A tyrosine on a strand, with acidic residues nearby and a helix bearing asparagine and phenylalanine alongside, marks this site on a TIGR01244 family phosphatase from Gammaproteobacteria. The binder is a helical miniprotein of 86 residues. All structures and binding outcomes here are computational estimates, and none has been measured.

Target: MDIRKLDDTLSVSPQVTPADVEQIAKAGFRTLISNRPEGEGADQPATDELADAARKHGLDWVYMPVAPGNITDADIANFRQFLESAAGPALAFCRTGTRCTKLWAFSNAQRGDIDALLRTAGAAGYDLTDQRERMVGLANTR

Starting binder: QSLSELSARLQSLLQALREGKLSKKERRAAYEEMKSAYMQQYFAVRAVRRKKGKKAAKKFAKKYKLLTRKELVEAQRLASLGDDDQ

In silico complex, binder last:
């Protein structure tokens, strides 16, 4: 299990398994979020198995799928709304954690010290420097 | 838009996808609208759970016939028909 903290609200991870969910709960997470669409990978755990494991261990379960290479403004708005209203720390996962980290960075870009967001992502192992232009665009909207 | 109106809209979009008469652009737009609204349903249920507890949240979700995850997955599949992946 490979949990990478971004801030007090969100950590990200590569794909987790039903067996990981007990440890996720014991680590103090309140919510488990999948950003990975059902059926994306041949060895991907079934979403219902993860959801059942989350419920068993008292985690709130959120299915918020985002296609690789196609993170929409609506995806960002929904993820931002979740972050702004989170009751406690959340863990988001996709295949590698990259989409989750992009959603976090884009969600924070409007308030954003974009360089700090990129440094935080990089420290967690996610090089998002190629996303700078989009983050600048998000900071200039709304 | 009330939850009843949203739920009716989402079921109409799912039915349109099932009928197979939408263009590729229209299928994609329908799925994206449904995906975004599915998250708004989550927020609504969570608000009820926080204010009134788990029992009330279950009753609320059943009352409004909220879009299920399985229906959203079906919509994703239907919206992707004819797409080449690589």
């Amino acid at each position: 299990m490979d949990i990478r903290k971004l801030d007090d609200t969100l950590s990200v991870s590569p794909q987790v398994t039903p067996a990981d969910v007990e440890q996720i709960a014991k680590a103090g997470f309140r919510t488990l979020i999948s950003n990975r669409p059902e059926g994306e990978g041949a060895d991907q755990p079934a979403t219902d198995e993860l959801a059942d494991a989350a419920r068993k261990h008292g985690l709130d379960w959120v299915y918020m799928p985002v296609a690789p290479g196609n993170i929409t403004d609506a995806d960002i708005a929904n993820f931002r709304q979740f972050l702004e209203s989170a009751a406690g720390p959340a863990l988001a996962f996709c295949r590698t954690g990259t989409r989750c980290t992009k959603l976090w960075a884009f969600s924070n870009a409007q308030r954003g010290d974009i360089d700090a967001l990129l440094r935080t992502a990089g420290a967690a192992g996610y090089d998002l420097t190629d996303q700078r232009e989009r983050m600048v665009g998000l900071a200039n909207t709304r | 838009q009330s939850l009843s109106e949203l739920s009716a809209r989402l079921q109409s979009l799912l039915q349109a996808l099932r009928e197979g008469k939408l263009s590729k652009k229209e299928r994609r737009a329908a799925y994206e609208e449904m995906k975004s609204a599915y998250m708004q349903q989550y927020f609504a249920v969570r608000a009820v759970r926080r204010k009134k507890g788990k029992k009330a949240a279950k009753k609320f979700a059943k009352k409004y016939k909220l879009l299920t995850r399985k229906e959203l997955v079906e919509a994703q599949r239907l919206a992707s028909l004819g797409d080449d992946d690589q």

Each candidate is made from, and compared with, the incumbent, the best design so far. Mutations are always in the binder, and target residues are identified as such.

## Candidate 1

E32R+F43Q+R49K+R69L alters both contacting helices. On helix 2, E32 lies near the like-charged target D75, F43 rests on target Q81 and F82, and R49 pairs with target D60. On helix 4, R69 contacts target T47, D48 and Y63. The candidate is predicted to bind much more weakly. No reliable pose emerges, so blame cannot be assigned.

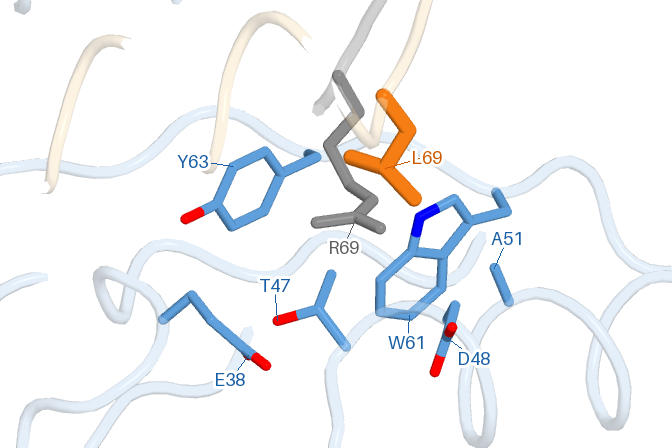
R69L beside target T47, D48 and Y63, with the old side chain gray, the new one orange and target residues blue. The close-ups each come from a single predicted structure, whose polar contacts are dashed; a bond that most other predictions lack is treated as absent in the text.

## Candidate 2

V73E+Q76F changes a valine lying against target E38 and Y63 and a glutamine that only grazes that area. The pair is predicted to be strongly deleterious. F76 reaches target Y63, but E73 sits near target D48, and binder Q40 loses its hydrogen bonds. A carboxylate probably suits this acidic neighborhood poorly.

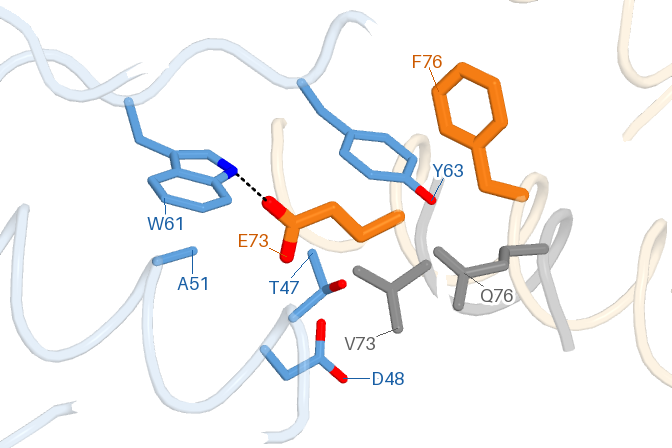
V73E+Q76F near target D48 and Y63, with the old binder laid onto the new pose.

## Candidate 3

F43Y+K70A adds a hydroxyl to the ring on target Q81 and F82 and trims a lysine that brushes target D48. The result is inferior by the score. Y43 keeps the packing and hydrogen-bonds to the backbone of target N78 and F82, while binder Q40 loses its bond to target N78 and A70 makes no lasting contact. The new bonds may not repay the cost of burying a hydroxyl.

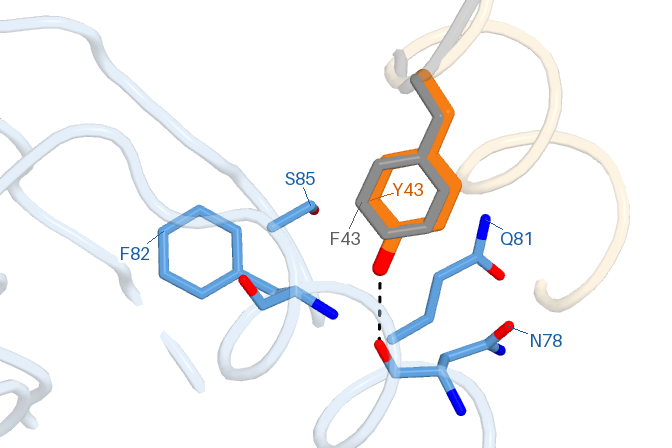
F43Y beside target N78, Q81 and F82.

## Candidate 4

In Q40T+Y42R, the outgoing glutamine hydrogen-bonds to target N78 and Q81, and the tyrosine bonds to target D60 while covering target V62 and F82. Predicted binding is far weaker. Neither replacement holds a contact, and binder Y38 and M39 lose packing. Arginine is probably a poor cover for this hydrophobic patch.

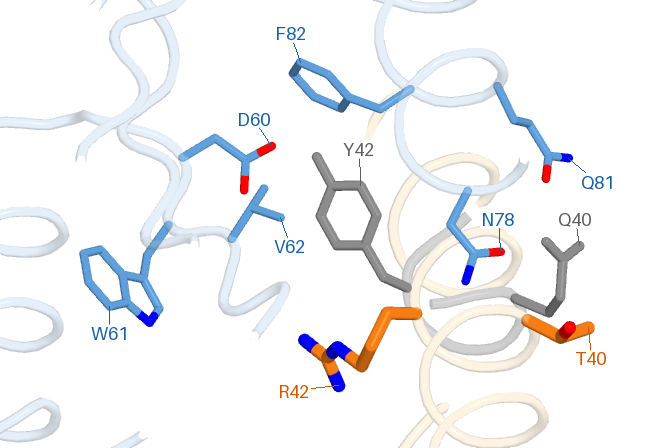
Y42R and Q40T near target D60, V62, N78 and F82.

## Candidate 5

Y42S+R49Q replaces the same tyrosine and the arginine salt-bridged to target D60. The mutations are predicted to be harmful. Q49 still hydrogen-bonds to target D60, but S42 falls out of contact, and binder M39 and R46 leave target V62 and S85, respectively. Serine seems too small to stand in for the ring.

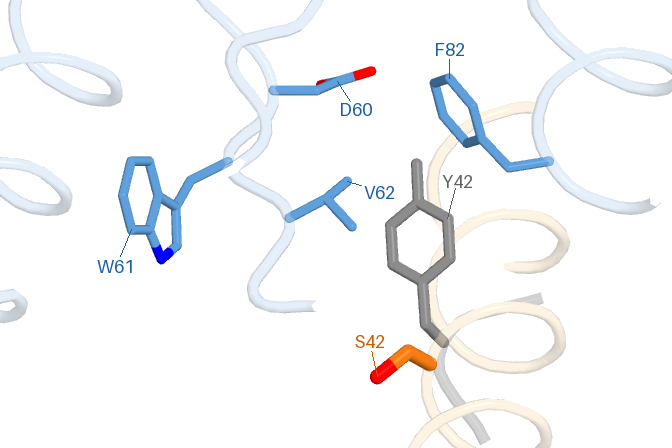
Y42S near target D60, V62 and F82.

## Candidate 6

E32M+M39A+R46D+R69N removes the acid near target D75, the methionine on target V62, M64 and N78, the arginine bonded to target S85, and the arginine paired with target D48. The set is predicted to be neutral, and the incumbent stays. A39 still meets target M64 and N78, binder F43 gains target M64, M32 and N69 make only glancing contacts, and D46 approaches target D60. Relief of repulsion at position 32 may offset losses, or these side chains may contribute little.

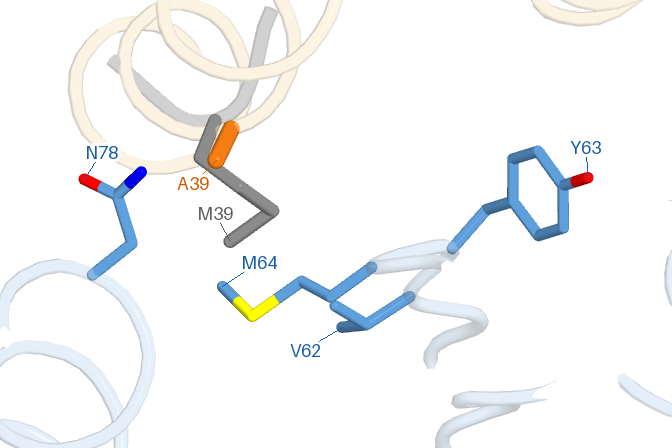
M39A beside target V62, M64 and N78.

## Candidate 7

M39Y+F43Y+R69M+V73Y changes the helix 2 residues on target M64 and F82 and a pair of helix 4 residues against target Y63. By the score, it is greatly inferior. No dependable pose is found. Several added tyrosines, two of them much bulkier than their predecessors, may crowd the interface.

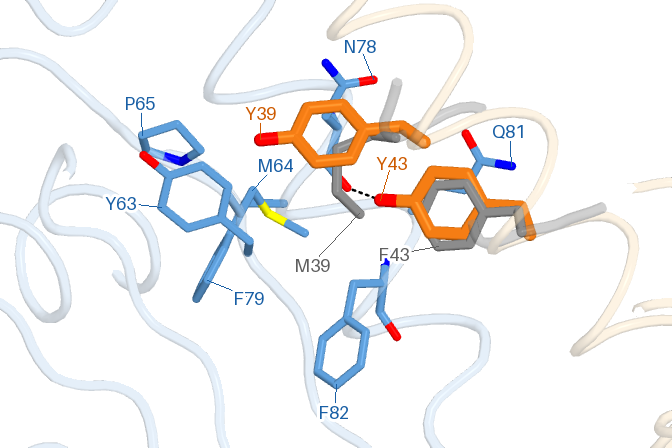
F43Y and M39Y near target M64, N78, Q81 and F82.

## Candidate 8

K35Y+R46F puts aromatic rings in place of two basic residues. K35 lies on target P65, bonds to its backbone and pairs with target D75, while R46 bonds to target S85. The change is predicted to be very harmful. Y35 retains the contacts with target P65 but not the salt bridge, and F46 rests on target S85 and A86. Losing the charge pair is a plausible cause, although binder M39 and Q40 also lose contacts.

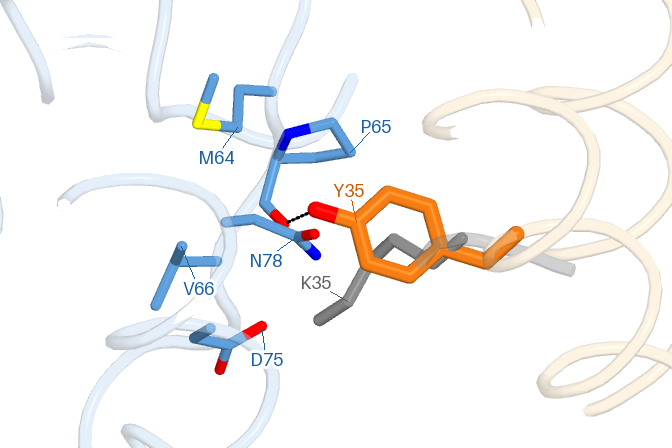
K35Y beside target P65 and D75.

## Candidate 9

R46P+R50H replaces two arginines that hydrogen-bond to target S85, the second through the target backbone. Much weaker binding is predicted. The model settles on no clear pose. Proline lacks the amide hydrogen that a helix needs and may distort helix 2.

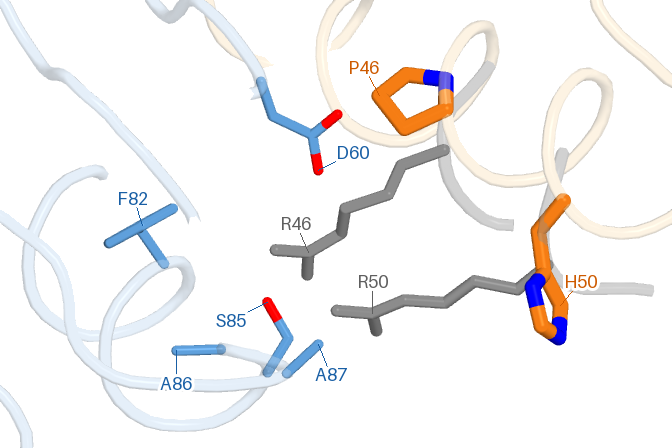
R46P and R50H near target F82, S85 and A86.

## Candidate 10

S36N+V73I enlarges the serine bonded to target N78 and the valine against target E38 and Y63. This candidate is predicted to bind more tightly and becomes the incumbent, carrying both mutations forward. Each new residue keeps its predecessor's partners. A longer polar reach or an extra methyl group may improve the fit, but the contacts do not distinguish these possibilities.

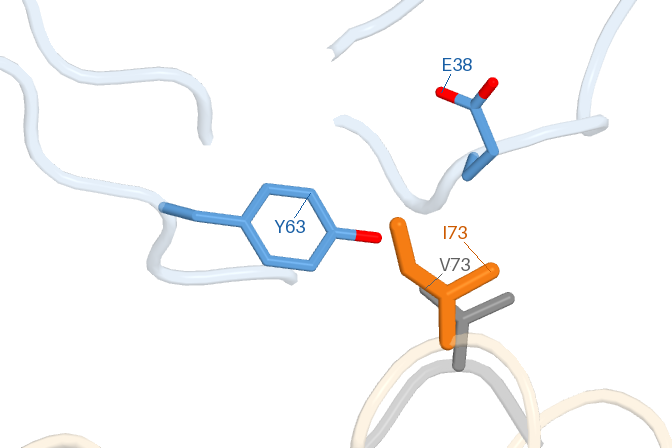
V73I beside target E38 and Y63.

## Candidate 11

R49V+R69K changes the arginines paired with target D60 and D48, the latter also lying on target Y63. The pair is predicted to be deleterious. V49 loses contact, and binder R50 releases target S85. K69 keeps its salt bridge and packing but comes near the like-charged target R55. That repulsion may add to the loss at position 49, though neither effect is isolated.

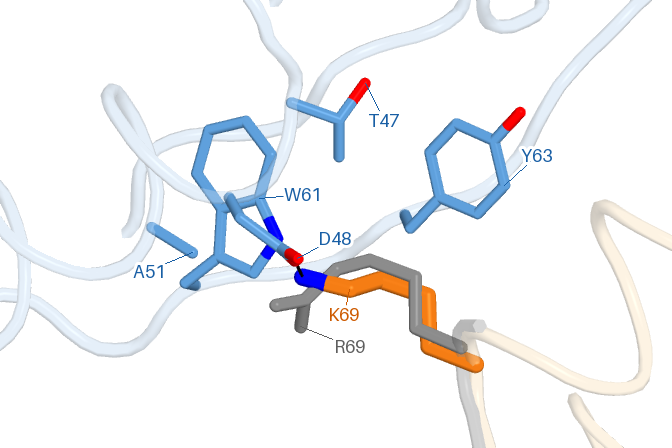
R69K beside target T47, D48 and Y63.

## Candidate 12

Y42G+R46N removes the ring on target V62 and F82 and shortens the residue bonded to target S85. It proves inferior to the incumbent by the score. Neither new residue keeps a contact, and binder K35 no longer packs against target P65. Glycine probably leaves the hydrophobic patch uncovered and may also loosen the helix.

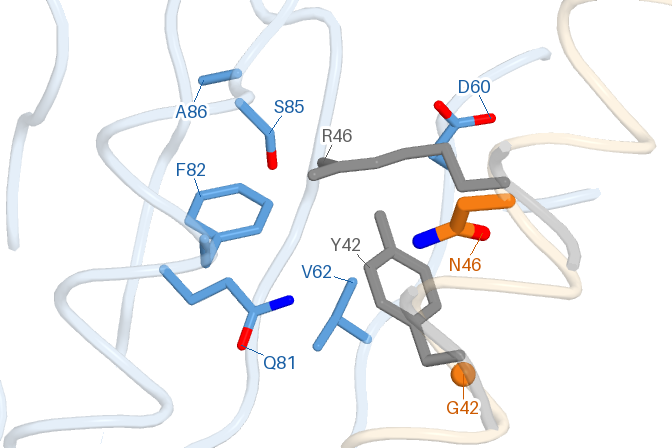
R46N and Y42G near target V62, F82 and S85.

## Candidate 13

Q40K+R46K+R50K+I73V places lysines where the incumbent bonds to target N78, Q81 and S85, and restores valine against target E38 and Y63. The combination is predicted to be harmless but no improvement, and is not kept. K46 bonds to the backbone of target S85, K40 and K50 lose contact, and V73 packs as before. The lost hydrogen bonds appear dispensable, and isoleucine alone may not explain the gain in candidate 10.

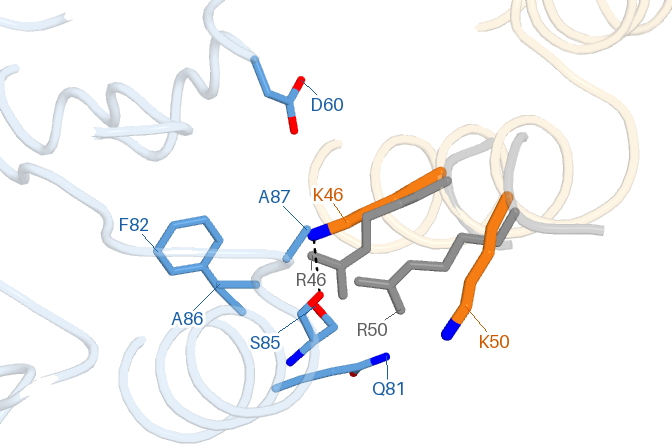
R46K and R50K near target Q81, F82 and S85.

## Candidate 14

Y42K+R46K+R49G+R50S rewrites the stretch of helix 2 that contacts target D60, V62, F82 and S85. The candidate is expected to bind far more weakly. K46 only skims the target, the other new residues lose contact, and binder Y38 and K70 part from target Y63 and D48. Because R46K is tolerated in candidate 13, the missing tyrosine is a likelier cause, perhaps compounded by glycine in the helix.

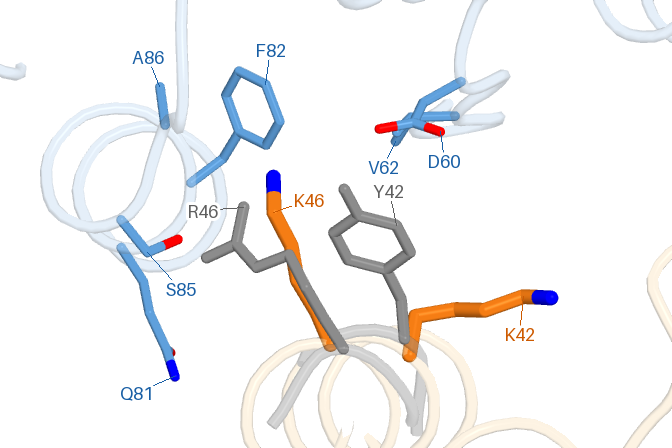
R46K and Y42K near target D60, V62, F82 and S85.

## Candidate 15

Q11H+A37G+R46M+Y64Q changes the arginine on target S85 and three residues, on helices 1, 2 and 3, that have no stable target contact. The set is predicted to be beneficial, and all four mutations pass into the new incumbent. None of the new side chains steadily touches the target. Binder L72 gains target P65, while binder R50 loses its bond to target S85 and binder R49 nears target R30. The contacts do not explain the gain, which could reflect a subtle repositioning of the helices.

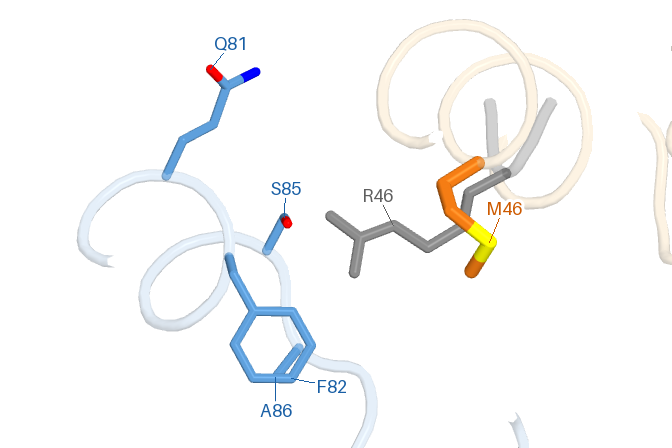
R46M near target F82, S85 and A86.

## Candidate 16

M39W+R50E enlarges the methionine on target V62, M64 and N78 and reverses a charge that now only brushes target S85. Binding is predicted to weaken. W39 keeps those partners and reaches target I33, but binder Y38 loses target Y63, and E50 makes no lasting contact. The indole may wedge the neighboring packing apart.

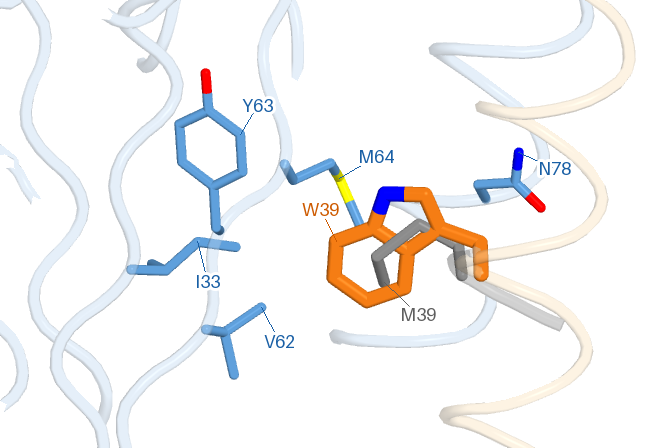
M39W beside target I33, V62, M64 and N78.

## Candidate 17

R49I+R69E replaces the arginines paired with target D60 and D48, of which R49 also lies near target R30. The score shows essentially no change, so the incumbent stands. I49 is out of contact, whereas E69 lies on target T47 and Y63 and hydrogen-bonds to target W61. These salt bridges seem replaceable here, perhaps because new contacts and relief from target R30 compensate.

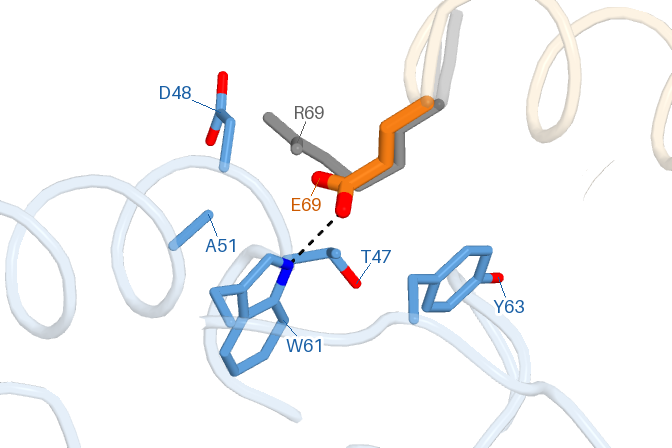
R69E beside target T47, D48, W61 and Y63.

## Candidate 18

Y38I+R69A shrinks two residues on target Y63, one of which also pairs with target D48. The mutations are predicted to be neutral and are not adopted. I38 only grazes target Y63, A69 still rests on it, and binder F43 and M46 gain packing around target S85. Those gains may balance the losses.

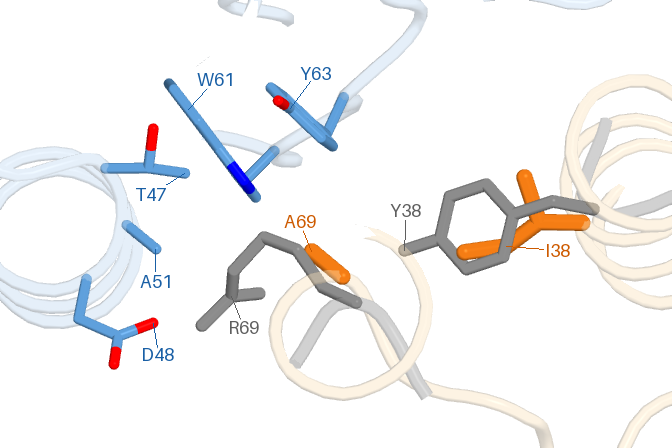
R69A and Y38I near target D48 and Y63.

## What the predictions favor

The best design is candidate 15, which carries Q11H+S36N+A37G+R46M+Y64Q+V73I. It has a confidently modelled interface and is predicted to bind much more tightly than the starting binder.

Final binder: QSLSELSARLHSLLQALREGKLSKKERRAAYEEMKNGYMQQYFAVMAVRRKKGKKAAKKFAKKQKLLTRKELIEAQRLASLGDDDQ

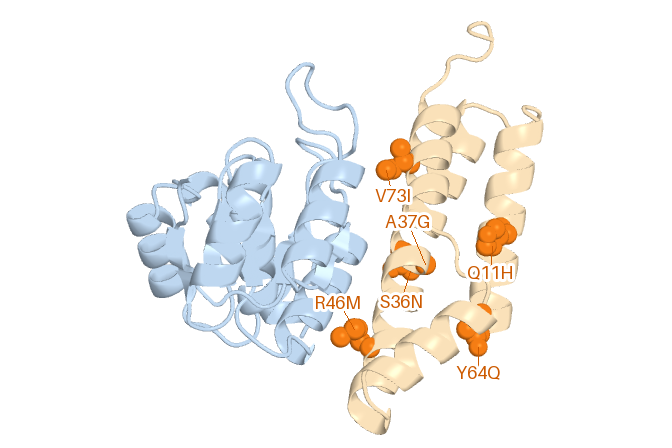
The whole final complex, with the target pale blue, the binder pale orange and side chains that differ from the start as orange spheres.

Because mutations always come in groups, preferences at single positions are inferences. The predictions favor aromatic packing from binder helix 2, with Y42 over target V62 and F43 against target Q81 and F82. Every candidate that replaces either residue fares worse. Binder position 39, over target V62 and M64, suits methionine and tolerates alanine. At the polar edge, the favored design keeps K35 for target P65 and D75 and places the hydrogen-bonding N36 against target N78.

Target Y63 is best met by aliphatic side chains from helix 4, with L72 beside isoleucine or valine at position 73. Binder positions 38, 40, 46, 49, 50 and 69 are more forgiving, and the hydrogen bonds to target S85 and salt bridges to target D48 and D60 can be lost in some combinations without predicted cost.

The predictions argue against small or charged residues at binder position 42, large aromatics at 39, an acid or tyrosine at 73, loss of the positive charge at 35, and proline within helix 2.